# Mutating a nanobody against a RelE/StbE family toxin

The target is an addiction module toxin of the RelE/StbE family, from Alphaproteobacteria.

Target sequence: MRIRATSSAERDLVGIRRYISVDNPRAAQRVVGRIRSSAMRLVDQPEIGRPGERDGTREWVVSGLPYIIVYRVDWTRAEIVLLNVFHGAQDR

Starting nanobody, numbered sequentially along its chain: EVQLQASGGGLVQAGGSLRLSCAASRSISSLFFNGWYRQAPGKQRELVASIWSKGRTQYPDSVKGRFAISRDNAENTVYLQMNSLKPEDTAVYYCNTIDDDVDPFWGQGTQVTVSS

Structure prediction before any mutation:
């Protein structure tokens, strides 16, 4: 399976980088990198995330970070589609 | 390389308050993120408060207005003030930190039990 990020997920990651850059610009890039690499876990275990709030979606908590990846599995195309990345304190 | 000690849990009646402490083995002024999480039996661990190095805080709606995270750099300690406690706040509470290399470190849990 392969990973594809929607434009919405990419905008979320840009927003996260900008938010963290206020405190630590170098850590901001590393956090985004950790979110992306955490998503690679979904290639091996596509259904490891909990059922999401929207039908057909799943949520994967990035270990040790306050971020949640919202995704869906497209079995027809063998894709993990990243839909959003939220802070765990945000309601969706 | 950061050791965290969470403490301050206990049994409290609904409507009561508790203050949790998370003491760090090194200066917290060099850490850019601290978080408090909780995990009830049979549930996933969830974030309840976060604070960034410049003092920005975030809370989920379930605790917003009732919980407050703070840092005391002089004491190398992160606090969670929990007010207006409800039975659904019963959980093991964990603190964590993230260093500049974005490596997470976790403390031991402290049990909070809220009776009706």
């Amino acid at each position: 399976m392969r990973i594809r990020a929607t434009s919405s997920a990419e905008r979320d990651l840009v927003g996260i980088r900008r938010y963290i850059s206020v405190d630590n610009p170098r850590a901001a890039q590393r956090v985004v990198g950790r979110i992306r690499s955490s998503a690679m876990r979904l290639v091996d275990q596509p259904e490891i995330g909990r059922p999401g709030e929207r039908d057909g979606t799943r949520e994967w908590v990035v270990s040790g970070l306050p971020y949640i990846i919202v995704y869906r599995v497209d079995w027809t195309r063998a894709e993990i589609v990243l839909l959003n990345v939220f802070h765990g304190a945000q309601d969706r | 390389e950061v050791q965290l000690q969470a403490s301050g849990g206990g049994l409290v009646q609904a409507g009561g308050s508790l203050r949790l402490s998370c003491a760090a083995s090194r200066s917290i002024s060099s850490l850019f993120f601290n978080g408090w999480y909780r995990q009830a039996p049979g549930k996933q661990r969830e974030l309840v408060a976060s604070i960034w190095s410049k003092g920005r805080t975030q809370y989920p709606d379930s605790v917003k207005g009732r919980f407050a995270i703070s840092r005391d750099n002089a004491e190398n300690t992160v606090y969670l003030q929990m007010n207006s406690l409800k039975p659904e706040d019963t959980a093991v509470y964990y603190c964590n930190t993230i260093d500049d290399d974005v490596d997470p470190f976790w403390g031991q849990g402290t049990q909070v039990t809220v009776s009706s």

All structures and binding effects described here are computed predictions, not laboratory observations.

## Gln58 to Lys and Pro104 to Thr

The template, meaning the best design so far, is the starting nanobody. Its Gln58, in CDR2, lies against target Tyr19 and His87 and hydrogen bonds to the histidine, while Pro104, in CDR3, rests on target Gly64.

Changing them to Lys and Thr is predicted to be tolerated, and the template stays. Lysine keeps both neighbours without the hydrogen bond, and threonine adds a bond to the Gly64 backbone, so loss and gain may cancel.

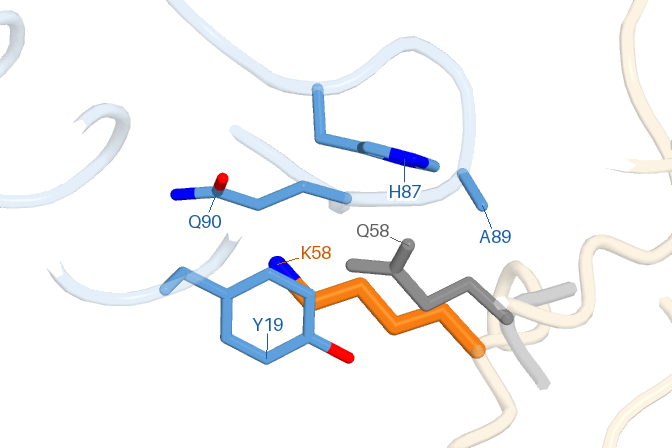
Gln58 to Lys, with the old side chain gray, the new one orange, and target residues including Tyr19 and His87 blue. Here and below, any dashes link polar atoms that lie close in one sampled model; a bond that most other predictions lack is treated as absent in the text.

## Arg56 to Lys and Gln58 to Gly

This mutant removes the Gln58 side chain and shortens Arg56 of CDR2. The arginine lies along target Tyr19 and Val22, hydrogen bonds to the Tyr19 backbone and forms a salt bridge with Asp23.

The pair is predicted to be damaging. Lys56 retains only contact with Tyr19, and Gly58 merely grazes target Ala89. New backbone bonds to target Leu65 and Ala89 apparently cannot compensate for weakening two positions together.

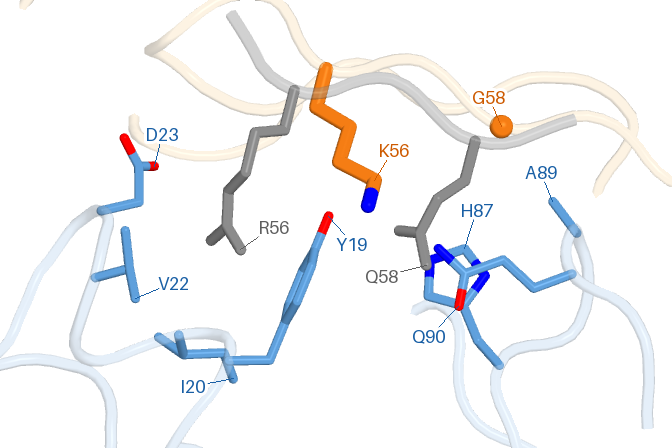
Arg56 to Lys and Gln58 to Gly, with target Tyr19, Val22, Asp23 and His87.

## Trp52 to Phe and Asp103 to Trp

In CDR2, Trp52 covers target Tyr19 and Ile20. In CDR3, Asp103 pairs with the positive charge of target Arg34.

By the score, the mutant is inferior. The smaller Phe52 loses Ile20, and Trp103 leans on Arg34 without a salt bridge. Binder residues 53 and 54 also lose their backbone bonds to target Asp23, suggesting that CDR2 sits less snugly.

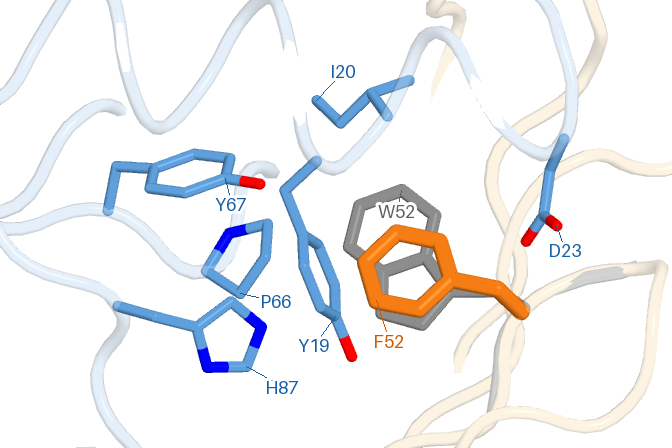
Trp52 to Phe, with target Tyr19, Ile20 and Asp23.

## Ser53 to Glu and Arg56 to Met

Both CDR2 residues hold target Asp23: Ser53 through side-chain and backbone hydrogen bonds, Arg56 through its salt bridge.

The model predicts a damaging effect. Glu53 gains a bond to target Asn24 but places a negative charge beside Asp23, while Met56 touches Tyr19 and Asp23 without offering a countercharge. Replacing attraction with repulsion is a likely cause.

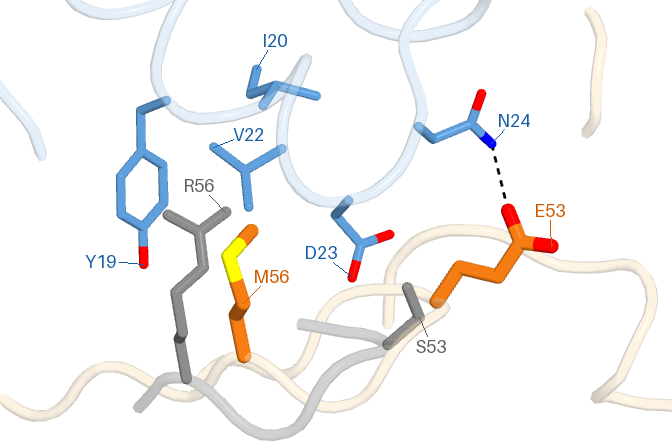
Ser53 to Glu and Arg56 to Met, with target Tyr19, Asp23 and Asn24.

## Lys54 to Leu and Gln58 to Tyr

Lys54, in CDR2, touches target Val22 and Asp23, bonding to the Val22 backbone and, through its own backbone, to Asp23. Gln58 bridges target Tyr19 and His87.

This combination is inferior by the score. Leu54 keeps its neighbours but neither bond, and Tyr58 contacts His87 and Ala89, giving up Tyr19 and its hydrogen bond. Either loss could contribute.

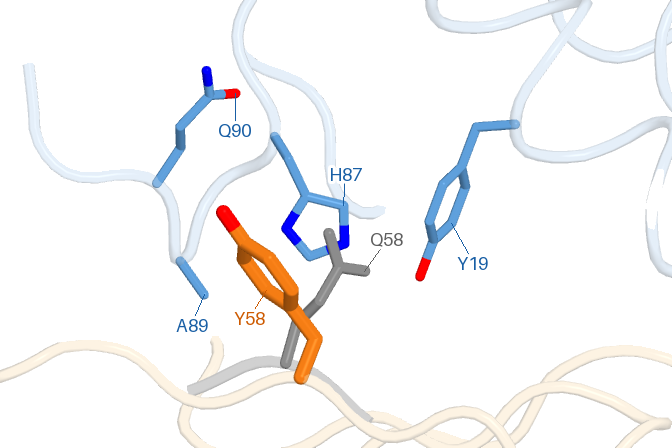
Gln58 to Tyr, with target Tyr19, His87 and Ala89.

## Gln58 to Leu

Here a single mutation replaces the amide that bonds to target His87 with a hydrocarbon of similar size.

Leucine is predicted to be tolerated, leaving the template in place. It sits against target His87 and Ala89, so the hydrogen bond appears dispensable in this setting.

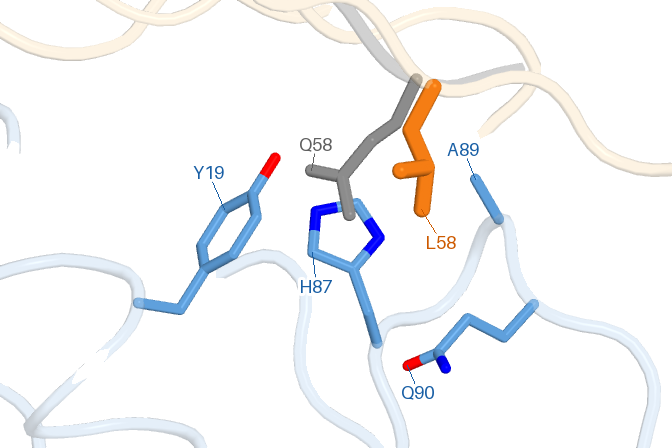
Gln58 to Leu, with target Tyr19, His87 and Ala89.

## Gln58 to Tyr

Tyrosine now replaces the glutamine beside target Tyr19 and His87, with Lys54 left intact.

The prediction is severely damaging, and the model cannot place the nanobody reliably. A rigid ring may fit poorly where lysine and leucine are accepted, although why it does less harm alongside Leu54 is unexplained.

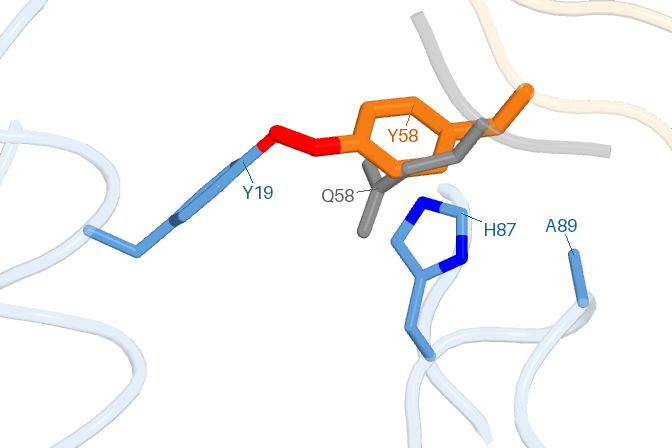
Gln58 to Tyr, with target Tyr19, His87 and Ala89.

## Phe32 to Tyr and Ser53 to Phe

Phe32, in CDR1, occupies a hydrophobic patch formed by target Ile20, Ala27 and Val31. The small Ser53 bonds to target Asp23.

The mutant is far inferior by the score, with no dependable binding geometry to inspect. A hydroxyl in a nonpolar patch and a ring crowding Asp23 are both plausible causes.

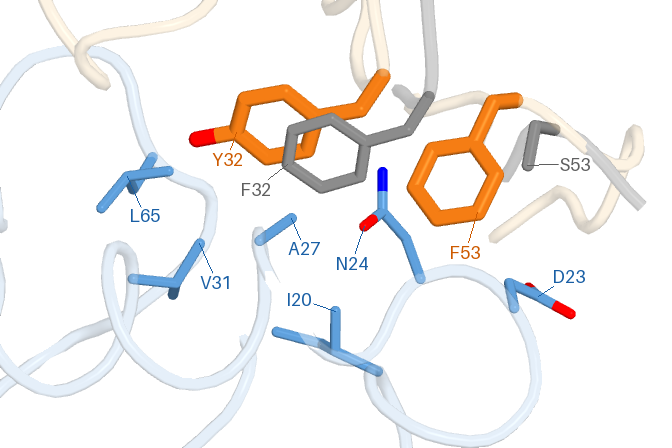
Phe32 to Tyr and Ser53 to Phe, with target Ile20, Asp23, Ala27 and Val31.

## Trp52 to Tyr and Arg56 to Lys

These CDR2 residues share target Tyr19, with Trp52 also reaching Ile20 and Arg56 reaching Val22 and Asp23.

Together the mutations are predicted to be tolerated, and the template is retained. Lys56 again lacks the salt bridge, but Tyr52 stays on Tyr19 and hydrogen bonds to target Tyr67 and His87. Those bonds, which phenylalanine cannot make, may offset the losses.

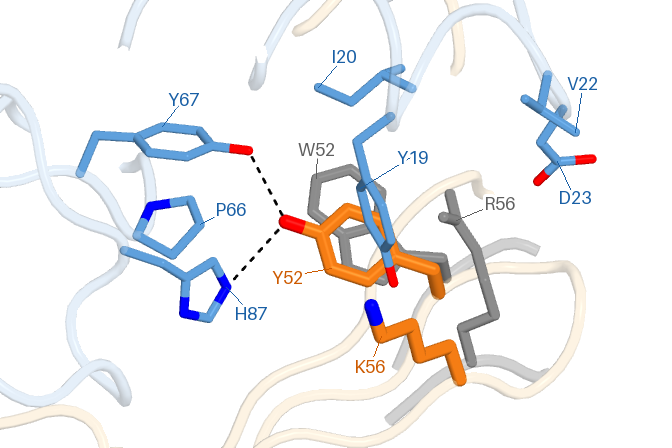
Trp52 to Tyr and Arg56 to Lys, with target Tyr19, Asp23, Tyr67 and His87.

## Ser53 to Gly and Asp101 to Met

Ser53 bonds to target Asp23, whereas Asp101, in CDR3, only brushes target Arg30 and Arg34.

The mutant is level with the template by the score and is not adopted. Gly53 nearly loses Asp23, but Met101 lies along Arg30, and binder Leu47 and Trp52 reach target Pro66. The added packing may balance the missing bonds.

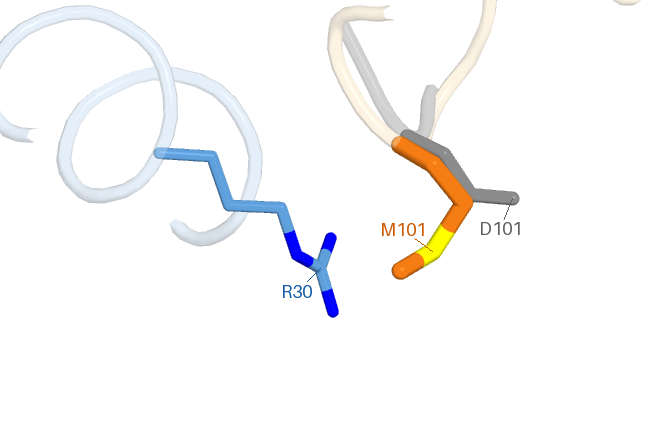
Asp101 to Met, with target Arg30.

## Phe32 to Leu and Phe33 to Tyr

In CDR1, Phe32 contacts target Ile20, Ala27 and Val31, and Phe33 rests on target Pro66.

The pair is predicted to be advantageous and becomes the template. Leu32 touches only Ala27, and Tyr33 stays on Pro66. Binder Leu47 gains Pro66 and Ile98 gains target Gly64, though Val102 leaves Ala27. The nanobody may settle better against the Gly64–Pro66 loop, but neither mutation can be credited alone.

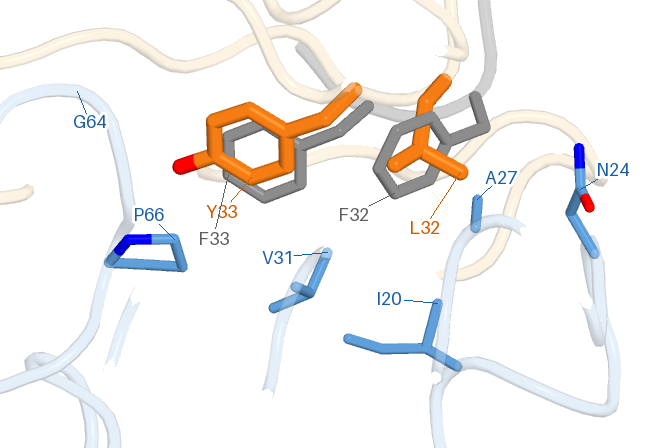
Phe32 to Leu and Phe33 to Tyr, with target Ile20, Ala27, Val31 and Pro66.

## Leu32 to Gly

This mutation removes the binder's Leu32 side chain from target Ala27.

Glycine is predicted to be damaging. It makes no lasting contact, and although binder Leu31 takes over Ala27, Ile98 loses target Gly64. Position 32 probably needs some hydrophobic bulk, and glycine may also loosen the loop.

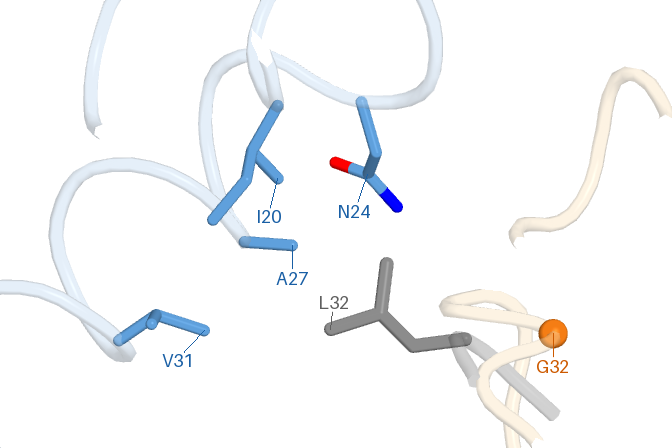
Leu32 to Gly, with target Ile20, Ala27 and Val31.

## Ser50 to Phe

The binder's Ser50, in CDR2, lies just within reach of target His87.

Phenylalanine is predicted to be highly damaging. It meets target Pro66, but binder Gln44, Ser53 and Lys54 lose hydrogen bonds to target Arg50, Asp23 and Val22, respectively. Such scattered losses suggest that the ring wedges the surfaces apart.

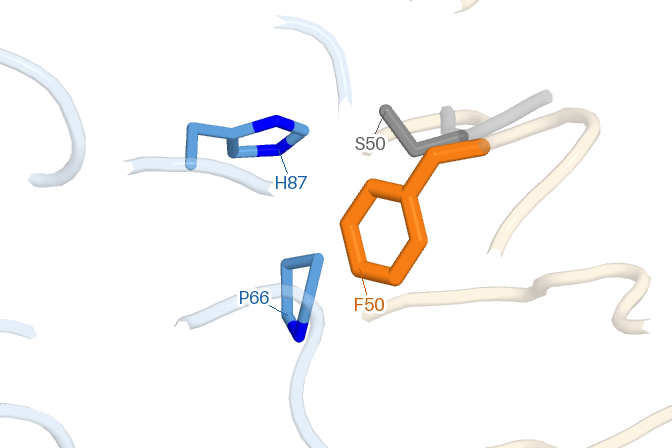
Ser50 to Phe, with target Pro66 and His87.

## Tyr59 to Ile

Tyr59, in CDR2, makes only glancing contact with target Ala89.

The mutant is superior by the score and is carried forward as the template. Ile59 is equally peripheral, while binder Val102 regains target Ala27 and Ile98 leaves Gly64. These contacts do not explain the gain, which may be indirect.

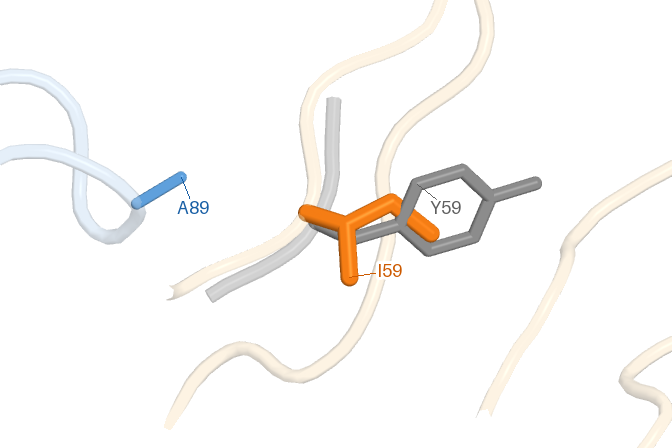
Tyr59 to Ile, with target Ala89.

## Ser50 to Asp and Ile98 to Leu

Binder Ser50 skims target Pro66 and His87, and Ile98, in CDR3, lies against target Leu65.

Predicted to be advantageous, this mutant takes over as the template. Asp50 hydrogen bonds to His87, and Leu98 preserves the Leu65 contact. A short polar group plausibly suits the space where phenylalanine seemed too large, but the two mutations' contributions are not separated.

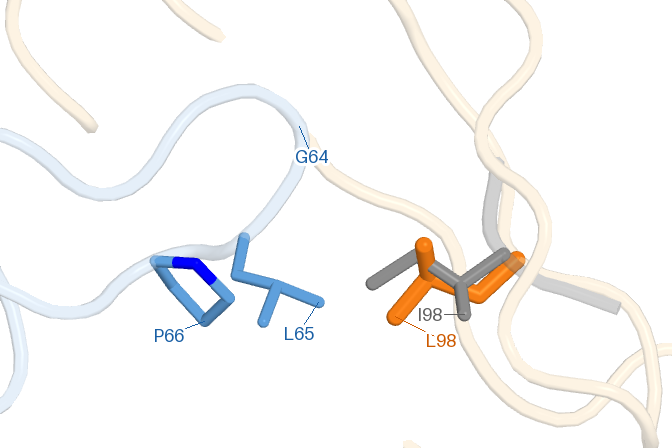
Ile98 to Leu, with target Gly64, Leu65 and Pro66.

## Leu98 to Tyr

An aromatic ring replaces the binder leucine that meets target Leu65.

The result is inferior by the score. Tyr98 still touches Leu65, but binder Val102 leaves target Ala27 and packs against Arg34, and Asp100 gains a backbone bond to Arg30. The larger side chain may push CDR3 into a less favorable position.

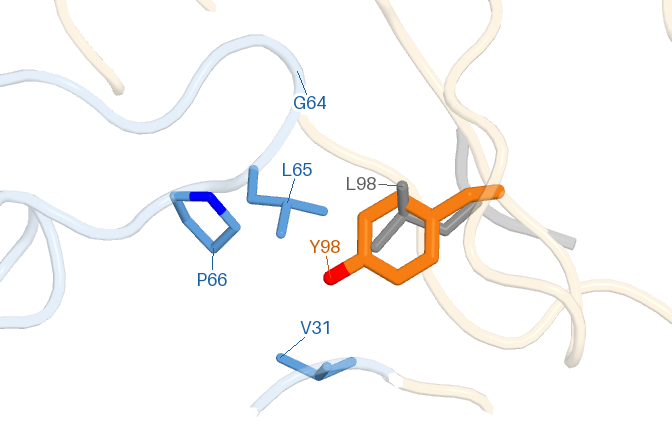
Leu98 to Tyr, with target Val31, Gly64, Leu65 and Pro66.

## Asp101 to Thr and Asp103 to Ala

Two CDR3 charges are removed: Asp101, at the fringe of target Arg30 and Arg34, and Asp103, which forms a salt bridge with Arg34.

Their removal is predicted to be tolerated, and the template stands. Thr101 grazes Arg30, and Ala103 has no stable partner. The salt bridge seems to contribute little, perhaps because water competes for both charges.

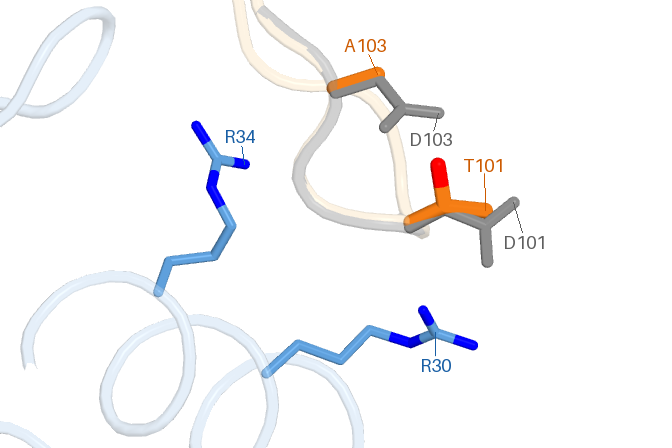
Asp101 to Thr and Asp103 to Ala, with target Arg30 and Arg34.

## Arg56 to Asn and Asn96 to Gly

Arg56 spans target Tyr19, Val22 and Asp23, while Asn96, in CDR3, bonds to the backbone of target Gly64.

The predicted damage is large. Asn56 bonds to Tyr19 but falls short of Asp23, Gly96 loses contact, and binder residues 53 and 54 lose their backbone bonds to Asp23. Releasing two separate attachments at once is the likely cost.

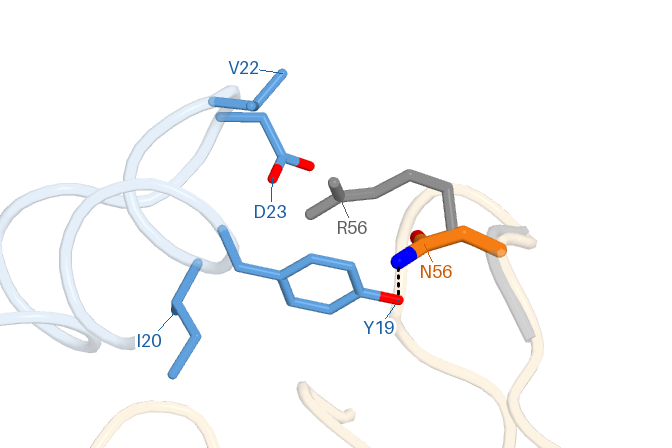
Arg56 to Asn, with target Tyr19, Val22 and Asp23.

## Tyr33 to Phe and Gln58 to Leu

Binder Tyr33 rests on target Pro66, and Gln58 touches target Tyr19 and bonds to His87.

This mutant is inferior by the score. Both replacements keep their packing partners, but the His87 bond disappears. Leu58 was tolerated earlier, which points toward a role for the Tyr33 hydroxyl, although the template has since changed and no hydroxyl contact supports this.

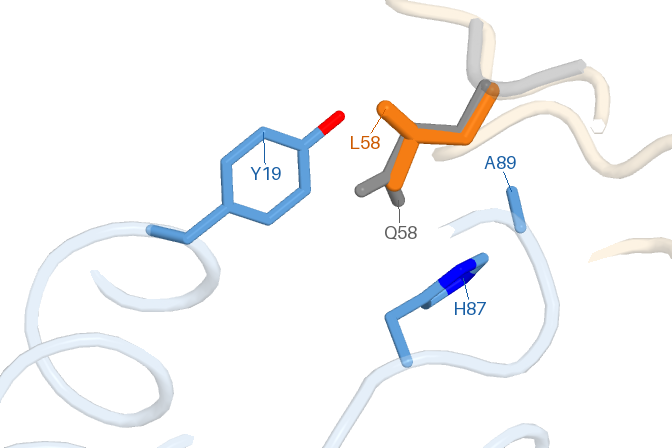
Gln58 to Leu, with target Tyr19, His87 and Ala89.

## The final design

The best design carries Phe32 to Leu, Phe33 to Tyr, Ser50 to Asp, Tyr59 to Ile and Ile98 to Leu. It is far superior to the starting nanobody by the score, and its interface is modelled with confidence.

Final sequence: EVQLQASGGGLVQAGGSLRLSCAASRSISSLLYNGWYRQAPGKQRELVADIWSKGRTQIPDSVKGRFAISRDNAENTVYLQMNSLKPEDTAVYYCNTLDDDVDPFWGQGTQVTVSS

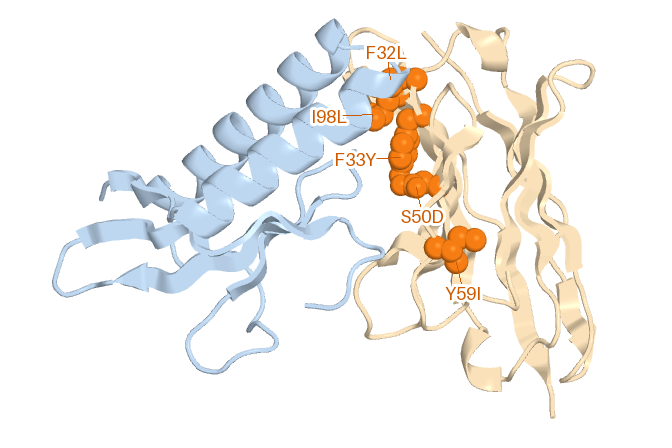
The final complex, with the target pale blue, the binder pale orange and the mutated side chains as orange spheres.

## What the predictions favor

Around target Tyr19 to Asp23, the predictions favor a CDR2 with tryptophan at 52, a small residue at 53, lysine at 54 and arginine at 56. Tyr52 with Lys56 is an accepted alternative. Near target His87, they favor a short polar residue such as Asp50 and a slender one such as Gln58.

On the hydrophobic surfaces, the preferred design sets Leu32 and Val102 against target Ala27, Tyr33 against Pro66 and Leu98 against Leu65, with Asn96 bonding to the Gly64 backbone. Isoleucine is preferred to tyrosine at binder position 59 for unclear reasons, and the charges at 101 and 103 appear optional.

The predictions argue against phenylalanine at binder position 50, tyrosine at 58 or 98, and glycine at 32. On the weaker evidence of paired mutations, they also disfavor acidic or bulky residues at 53 and losing Arg56 and Asn96 together.